# A Nanobody on a Putative Pre-16S rRNA Nuclease: Reading an Interface Edit by Edit

## The two chains and the site

The target was a putative pre-16S rRNA nuclease from the Terrabacteria group; the sequence shown may be one domain of it. The binder was a nanobody, a single antibody domain that usually meets its target through three loops, CDR1, CDR2 and CDR3.

Target sequence: MSRLLGLDIGEKRIGIAISDAMGWIATPHSVYLRVGYGPDVRHIQQLMQQLGADSVVVGLPRNMDGSLGPSAMKAQAFADKLTEAGIPVTFWDERLSTVSAQRSLIEGGMRRQQRRDTVDKVAAAVILQAYLDAHTNQ

Starting nanobody: QVQLVESGGGLVQAGGSLRLSCAASGITGSILFMAWYRQDPGKQRALVARIYDDGETVYDDSVKGRFTISRDNAKNTVHLQMNSLKPEDTAVYYCNALGSEGLRQYWGQGTQVTVSS

In silico complex, binder last:
């Protein structure tokens, strides 16, 4: 079984998480500072090759009423570029993640000197772990 | 079972028009968007146009002003009106939908559009 990459796609940064080979555990990996679609997609491709991942899970922020807002549409724009590069993309609903509530509690427990990078890659791991938990029930 | 069935492709002369249609069946819940992608030989699929359930649309720059996407929510059908066709519009066009249940993407089998000089 190949590894999965979890992506928390923002305007300026992408939080990145990686699964183990069996698809049980998601781990925060890194945060990538966006430059533009071309270099950004190449970074994801290189990282997937280095880590042995063959697909990505992209978190989509949804409004409480279930609609896709501007943030989700911007994440989809990046996901379209991943698709154009041949990267398989699966979306995950961030509202359905029980780990999203835990992320908020973790952020509330962080000291003020905690950097945004830590929050972003933890968010990616939360998204990927929720996806794995929903899909490992074989 | 979920099916996305494209129709309306074919051969047309440059400057002509085609209307692609795609009917979705078997999708549980609402459909958050429907879209058309194209695939050129040796390349991956690229977005042509998308329409969200609130009517918001996105177009690739190369088709703006020539193509119009529309959807019929009651029938879960998306259309792509393709006007002023050019030979570079030649590709396989795929229907795509995002279901609200689990945010699952669904793909059609594709329909060939060929624009001759």
């Amino acid at each position: 079984m190949s590894r999965l990459l979890g992506l928390d796609i923002g305007e300026k940064r992408i939080g990145i998480a990686i699964s183990d080979a069996m698809g049980w555990i998601a781990t925060p990996h890194s945060v990538y500072l966006r430059v533009g679609y071309g270099p950004d997609v190449r970074h994801i491709q290189q990282l997937m090759q280095q880590l042995g991942a063959d697909s990505v899970v992209v978190g989509l922020p949804r409004n409480m009423d279930g609609s896709l807002g501007p943030s989700a549409m911007k994440a989809q724009a990046f996901a379209d570029k991943l698709t154009e590069a041949g990267i398989p993309v699966t979306f995950w609903d961030e509202r359905l993640s029980t780990v999203s509530a835990q992320r908020s509690l973790i952020e509330g427990g962080m000291r003020r000197q905690q950097r945004r990078d830590t929050v972003d890659k933890v968010a990616a791991a939360v998204i990927l772990q929720a996806y794995l938990d929903a899909h490992t029930n074989q | 079972q979920v099916q996305l069935v494209e129709s309306g492709g074919g051969l047309v002369q440059a400057g002509g028009s085609l209307r692609l249609s795609c009917a979705a069946s078997g999708i549980t819940g609402s459909i958050l968007f429907m879209a058309w992608y194209r695939q050129d030989p040796g390349k991956q699929r690229a977005l042509v146009a998308r329409i969200y359930d609130d009517g918001e649309t996105v177009y690739d720059d190369s088709v703006k002003g020539r193509f119009t996407i529309s959807r019929d929510n009651a029938k879960n059908t998306v259309h792509l009106q393709m006007n002023s066709l050019k030979p570079e519009d030649t590709a396989v066009y795929y229907c795509n939908a995002l279901g609200s249940e689990g945010l699952r993407q669904y793909w059609g089998q594709g329909t060939q559009v060929t624009v001759s000089s």

Residues are numbered sequentially along each chain, not by an antibody scheme. Every structure and every effect on binding described here was computed, not measured at the bench.

In the starting model, the binder covered three neighboring parts of the target. CDR1 and CDR2 lay over L68, M73 and Q76, where a loop runs into a helix. The binder's framework and its R50 faced D80, E84 and G86, with a salt bridge from R50 to the target's D80. CDR3 reached the strand residues L60, V89, F91, W92 and D93, along with R62 in a loop. The site therefore offered both greasy surface and acidic charge.

Each design below changed one residue of the incumbent, the best design so far. An edit was carried forward only if it improved the prediction.

## The CDR2 tyrosine over L68, M73 and Q76

The first design carried the edit Y52D, in CDR2. Predicted binding was far weaker, and the starting design remained the incumbent. Y52 had packed against the target's L68, M73 and Q76 and hydrogen-bonded to Q76. With D52 the model gave no trustworthy pose, so no new contacts could be read. A small, charged side chain probably made a poor substitute for a broad aromatic ring beside L68 and M73.

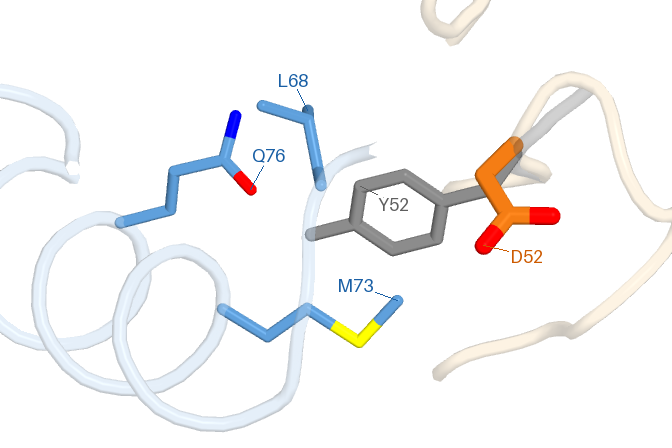
Close-up of Y52D laid onto the earlier design's pose, with the old side chain in gray, the new one in orange and the target's L68, M73 and Q76 in blue. Here and below, any dashes link polar atoms that lie close in one sampled model; the text counts only contacts that most of the models share.

The next design tested Y52H at the same position. Predicted affinity again fell by a large margin, and the incumbent did not change. Histidine is aromatic and can hydrogen-bond, yet the pose was not reliable enough to show whether it kept any of tyrosine's contacts. Its ring is smaller than tyrosine's, which may have left the patch less well covered.

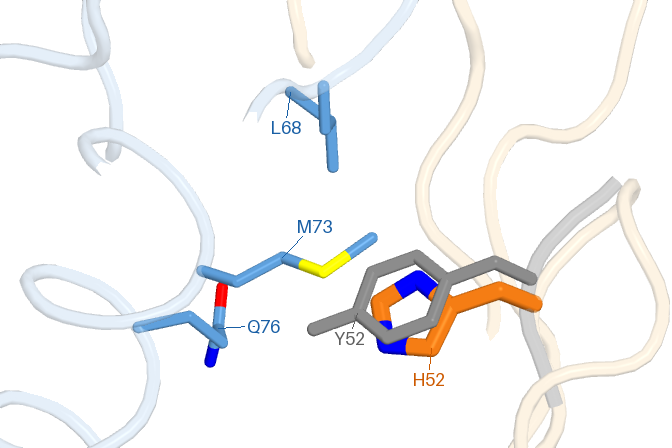
Close-up of Y52H beside the target's L68, M73 and Q76.

Y52I followed, replacing the ring with a branched, greasy side chain. The prediction was much weaker binding, so Y52 stayed. Isoleucine suits apolar neighbors such as L68 and M73, but its side chain cannot hydrogen-bond to Q76. That missing polar contact is a plausible part of the loss, though the uncertain pose could not confirm it.

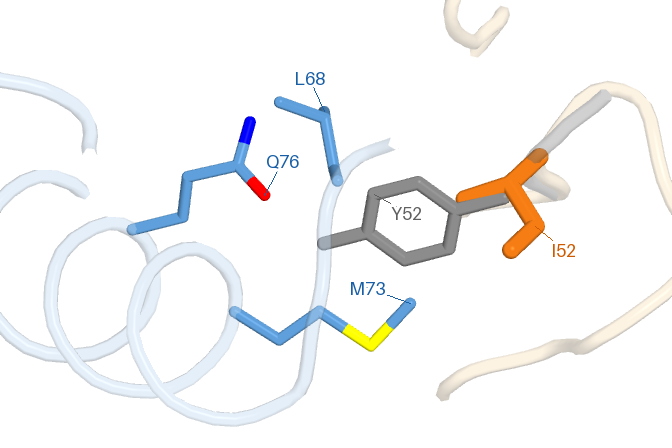
Close-up of Y52I laid onto the earlier design's pose, with the target's L68, M73 and Q76.

## CDR3 on the strands, and CDR2 beside it

Attention moved to CDR3 with G102R. Predicted binding was weaker, a clear loss though not one of the largest, and the incumbent was kept. G102 had only grazed the target's F91. R102 could not be placed with confidence, so its real neighbors are unknown. Putting a long, charged side chain where there had been none may have crowded this close-fitting stretch.

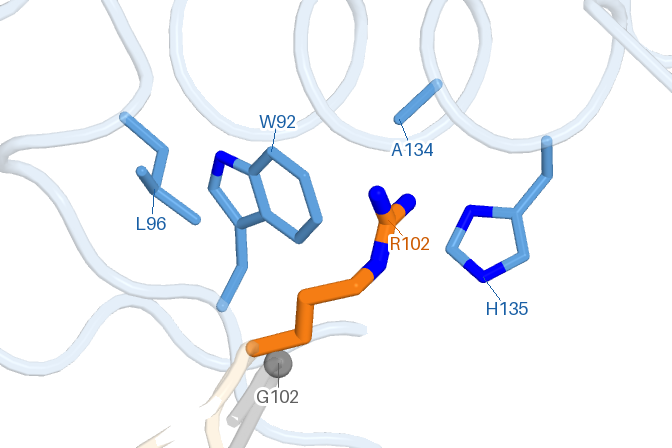
Close-up of G102R with the target's W92, L96, A134 and H135.

Back in CDR2, another design carried Y52L. Predicted affinity dropped sharply, and the incumbent held. Like isoleucine, leucine is greasy but has no polar group to replace the hydrogen bond to the target's Q76. No dependable pose emerged. Across the four replacements, the likeliest reading is that tyrosine's combination of a large ring and a polar group mattered here, since each alternative lacked at least part of it.

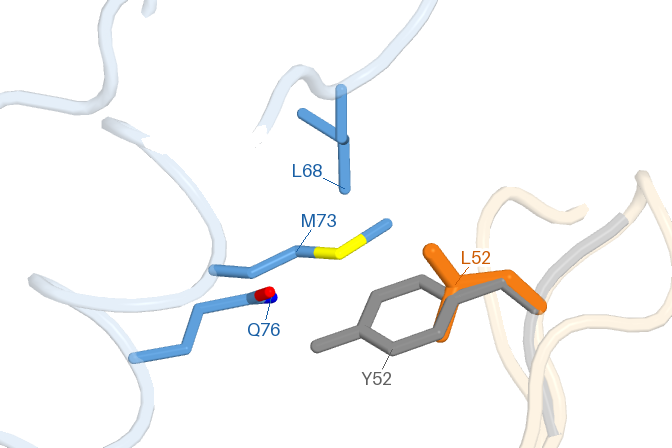
Close-up of Y52L laid onto the earlier design's pose, with the target's L68, M73 and Q76.

Q105G removed a side chain from CDR3. The result was far weaker predicted binding, and Q105 was retained. In the incumbent, the side chain of Q105 hydrogen-bonded to the backbone of the target's V89 and packed against F91. Glycine has no side chain with which to do either, which probably accounts for much of the loss, although the new pose was too uncertain to inspect.

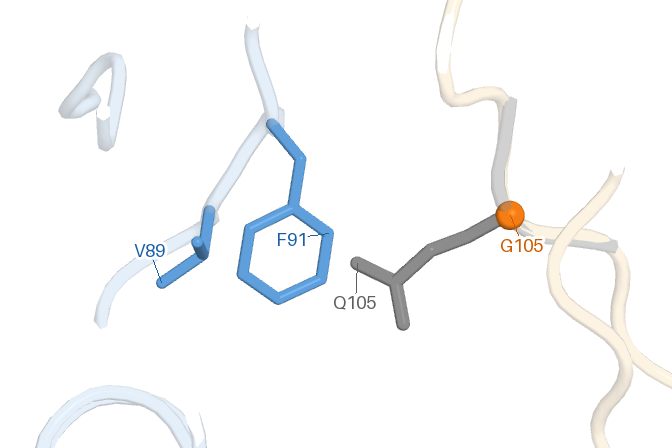
Close-up of Q105G laid onto the earlier design's pose, with the target's V89 and F91.

D53S changed a CDR2 residue next to Y52. Predicted binding became much weaker, and the edit was not carried forward. D53 had made no steady contact with the target, and S53 came without a confident pose. The contacts therefore do not explain the size of this effect. It is a reminder that a residue can matter to a prediction without visibly touching the partner.

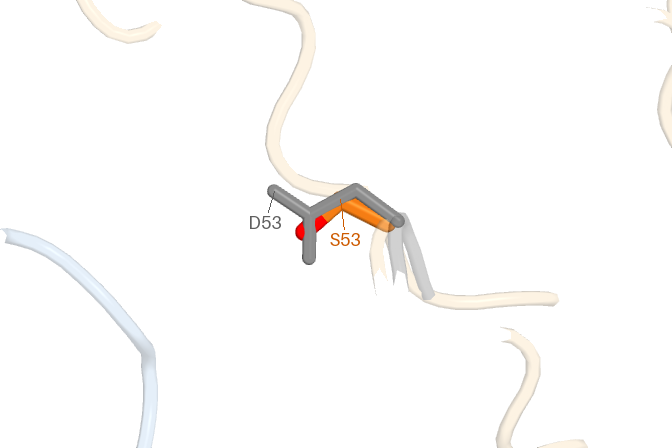
Close-up of D53S laid onto the earlier design's pose, with no target residue close enough to be drawn.

S100R placed an arginine in CDR3. Predicted affinity fell steeply, leaving the incumbent as it was. S100 had lightly touched the target's R62. Arginine is bulkier and carries the same positive charge as R62, so repulsion is a reasonable suspect. The pose could not be trusted to show where R100 went.

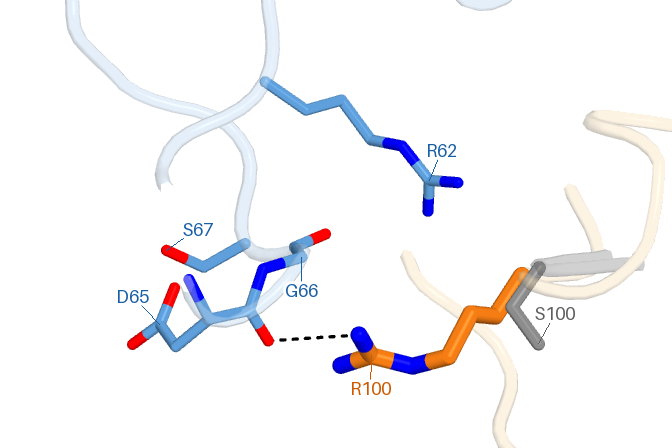
Close-up of S100R with the target's R62, D65, G66 and S67.

L103D exchanged a greasy CDR3 residue for an acidic one. Predicted binding was far weaker, and L103 stayed. This leucine had packed among the target's L60, R62, F91, W92 and D93, the widest set of contacts made by any single binder residue. Aspartate's charge was probably a poor match for the apolar L60, F91 and W92. Again, the model settled on no reliable arrangement.

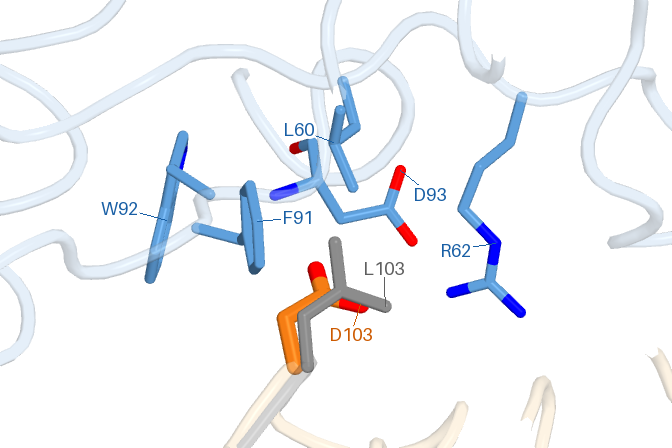
Close-up of L103D laid onto the earlier design's pose, with the target's L60, R62, F91, W92 and D93.

## The CDR1 edge and the neighboring loops

S30R altered CDR1, near the target loop that holds D65, G66 and S67. Predicted binding was stronger, so the design with R30 became the new incumbent. S30 had made no steady contact with the target. The side chain of R30 hydrogen-bonded to the backbone of D65 and packed against S67. Arginine's greater length likely let it reach a loop that serine did not.

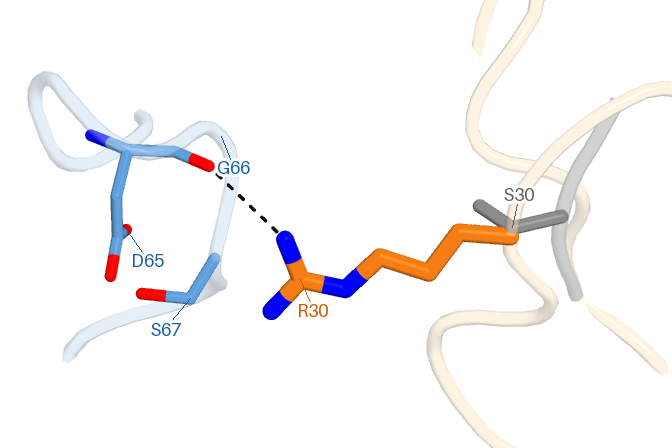
Close-up of S30R with the target's D65, G66 and S67.

Q105Y, built on the R30 design, returned to the CDR3 glutamine. Predicted affinity was far lower, and the incumbent kept Q105. The residue being replaced still had its side-chain hydrogen bond to the backbone of the target's V89 and its packing on F91. Tyrosine is aromatic and can hydrogen-bond, but it is larger than glutamine and may not have fitted the same space. With no confident pose, that remains a guess.

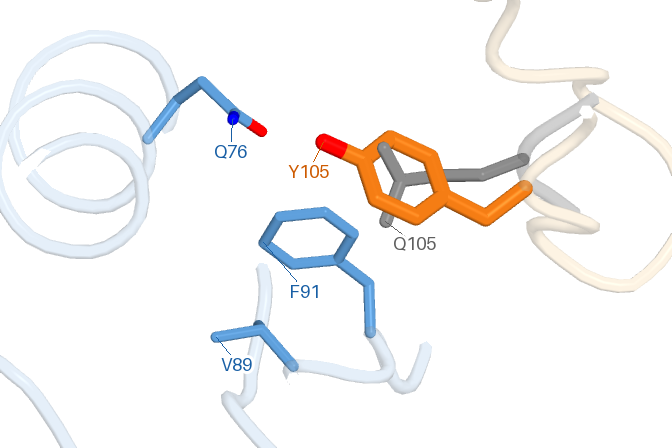
Close-up of Q105Y with the target's Q76, V89 and F91.

D54G trimmed a CDR2 side chain to nothing. Predicted binding improved, and G54 joined R30 in the incumbent. D54 had only brushed the target's M73, and G54 made no steady contact at all. The gain therefore did not come from any new contact that could be seen. One possibility is that a charged aspartate had little to offer beside an apolar methionine.

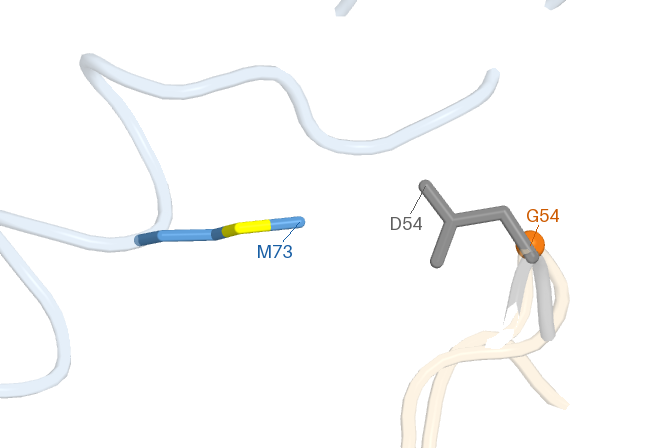
Close-up of D54G with the target's M73.

F33T replaced an aromatic CDR1 residue with a small polar one. Predicted affinity rose, and T33 was carried forward alongside R30 and G54. F33 had packed against the target's Q76, whereas T33 only lightly touched Q76 and L68. The contacts became slighter even as the prediction improved, so they do not explain the gain. Threonine's smaller, more polar side chain may simply have been easier to accommodate beside Q76.

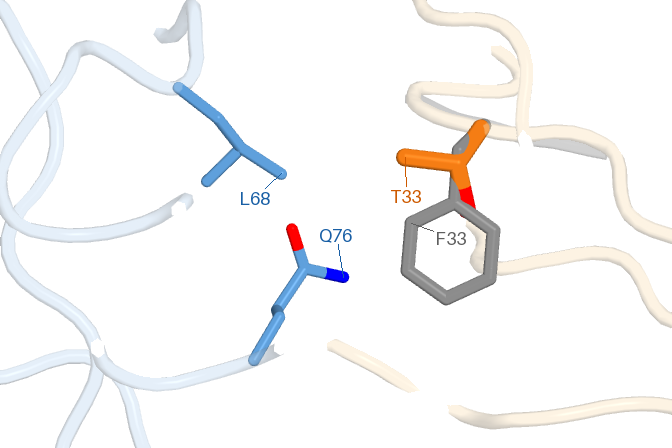
Close-up of F33T with the target's L68 and Q76.

E56D shortened an acidic CDR2 side chain while keeping its charge. Predicted binding was essentially unchanged, and the incumbent retained E56. Both glutamate and aspartate packed against the target's M73. The preserved contact and charge fit the flat result.

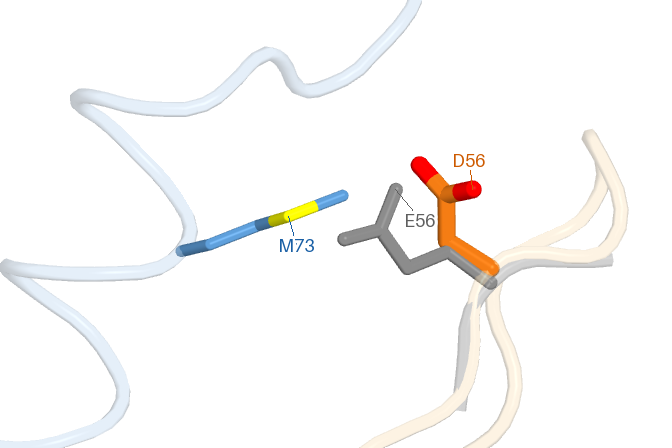
Close-up of E56D with the target's M73.

R104P put a proline into CDR3, between L103 and Q105. Predicted affinity was again about level, and R104 was kept. Neither arginine nor proline made steady contact with the target, which is consistent with the lack of effect.

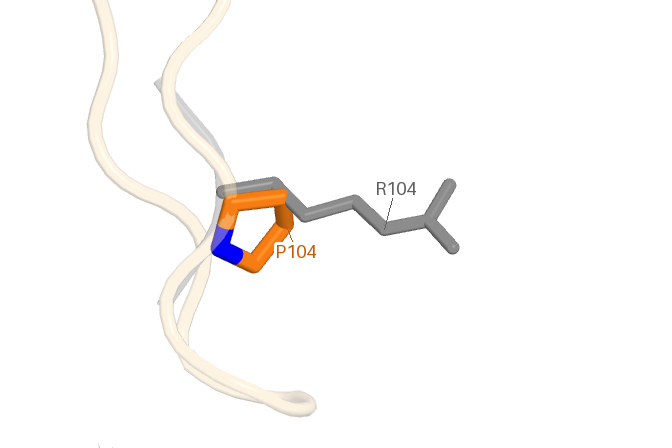
Close-up of R104P, with no target residue close enough to be drawn.

## The final design

The best design overall was the incumbent carrying S30R, D54G and F33T. Its predicted binding was far stronger than that of the starting nanobody, and its modelled interface was confident.

Final nanobody: QVQLVESGGGLVQAGGSLRLSCAASGITGRILTMAWYRQDPGKQRALVARIYDGGETVYDDSVKGRFTISRDNAKNTVHLQMNSLKPEDTAVYYCNALGSEGLRQYWGQGTQVTVSS

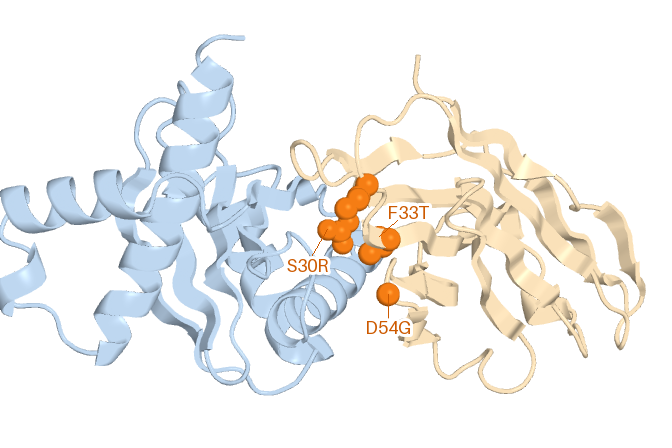
The whole final complex, with the target in pale blue, the binder in pale orange and the side chains that differ from the start as orange spheres.

The main contacts of Y52, R50, L103 and Q105 were all retained. Two CDR3 contacts also appeared that were not listed at the start: L98 packed on the target's F91, and the backbone of S100 hydrogen-bonded to R62. Neither can be credited to a particular edit.

## What this target wants from a binder

Over L68, M73 and Q76, the predictions favor a tyrosine at position 52. Acidic, smaller aromatic and purely greasy replacements all cost much predicted affinity. Nearby, position 33 favored threonine over phenylalanine, and position 54 favored glycine over aspartate, though the contacts explain neither gain. Position 56 accepted either acidic residue.

Along the strands, they favor a greasy residue at 103, facing L60, F91 and W92; aspartate was the only alternative tested. Position 105 favors glutamine, which reaches the V89 backbone, over both glycine and tyrosine. Small residues are favored at 100 and 102, where arginine did poorly, especially near the target's R62. Position 104 appeared tolerant of the one change tried.

At the D65 loop, a long, polar arginine at position 30 was favored over serine. Toward D80, the positive charge of R50 looks well matched to the acidic target residue, but it was never varied, so its importance is inferred from the contact alone.

The predictions advise against acidic side chains in the greasy areas, added positive charge beside R62, and casual changes at D53, whose role remains unexplained.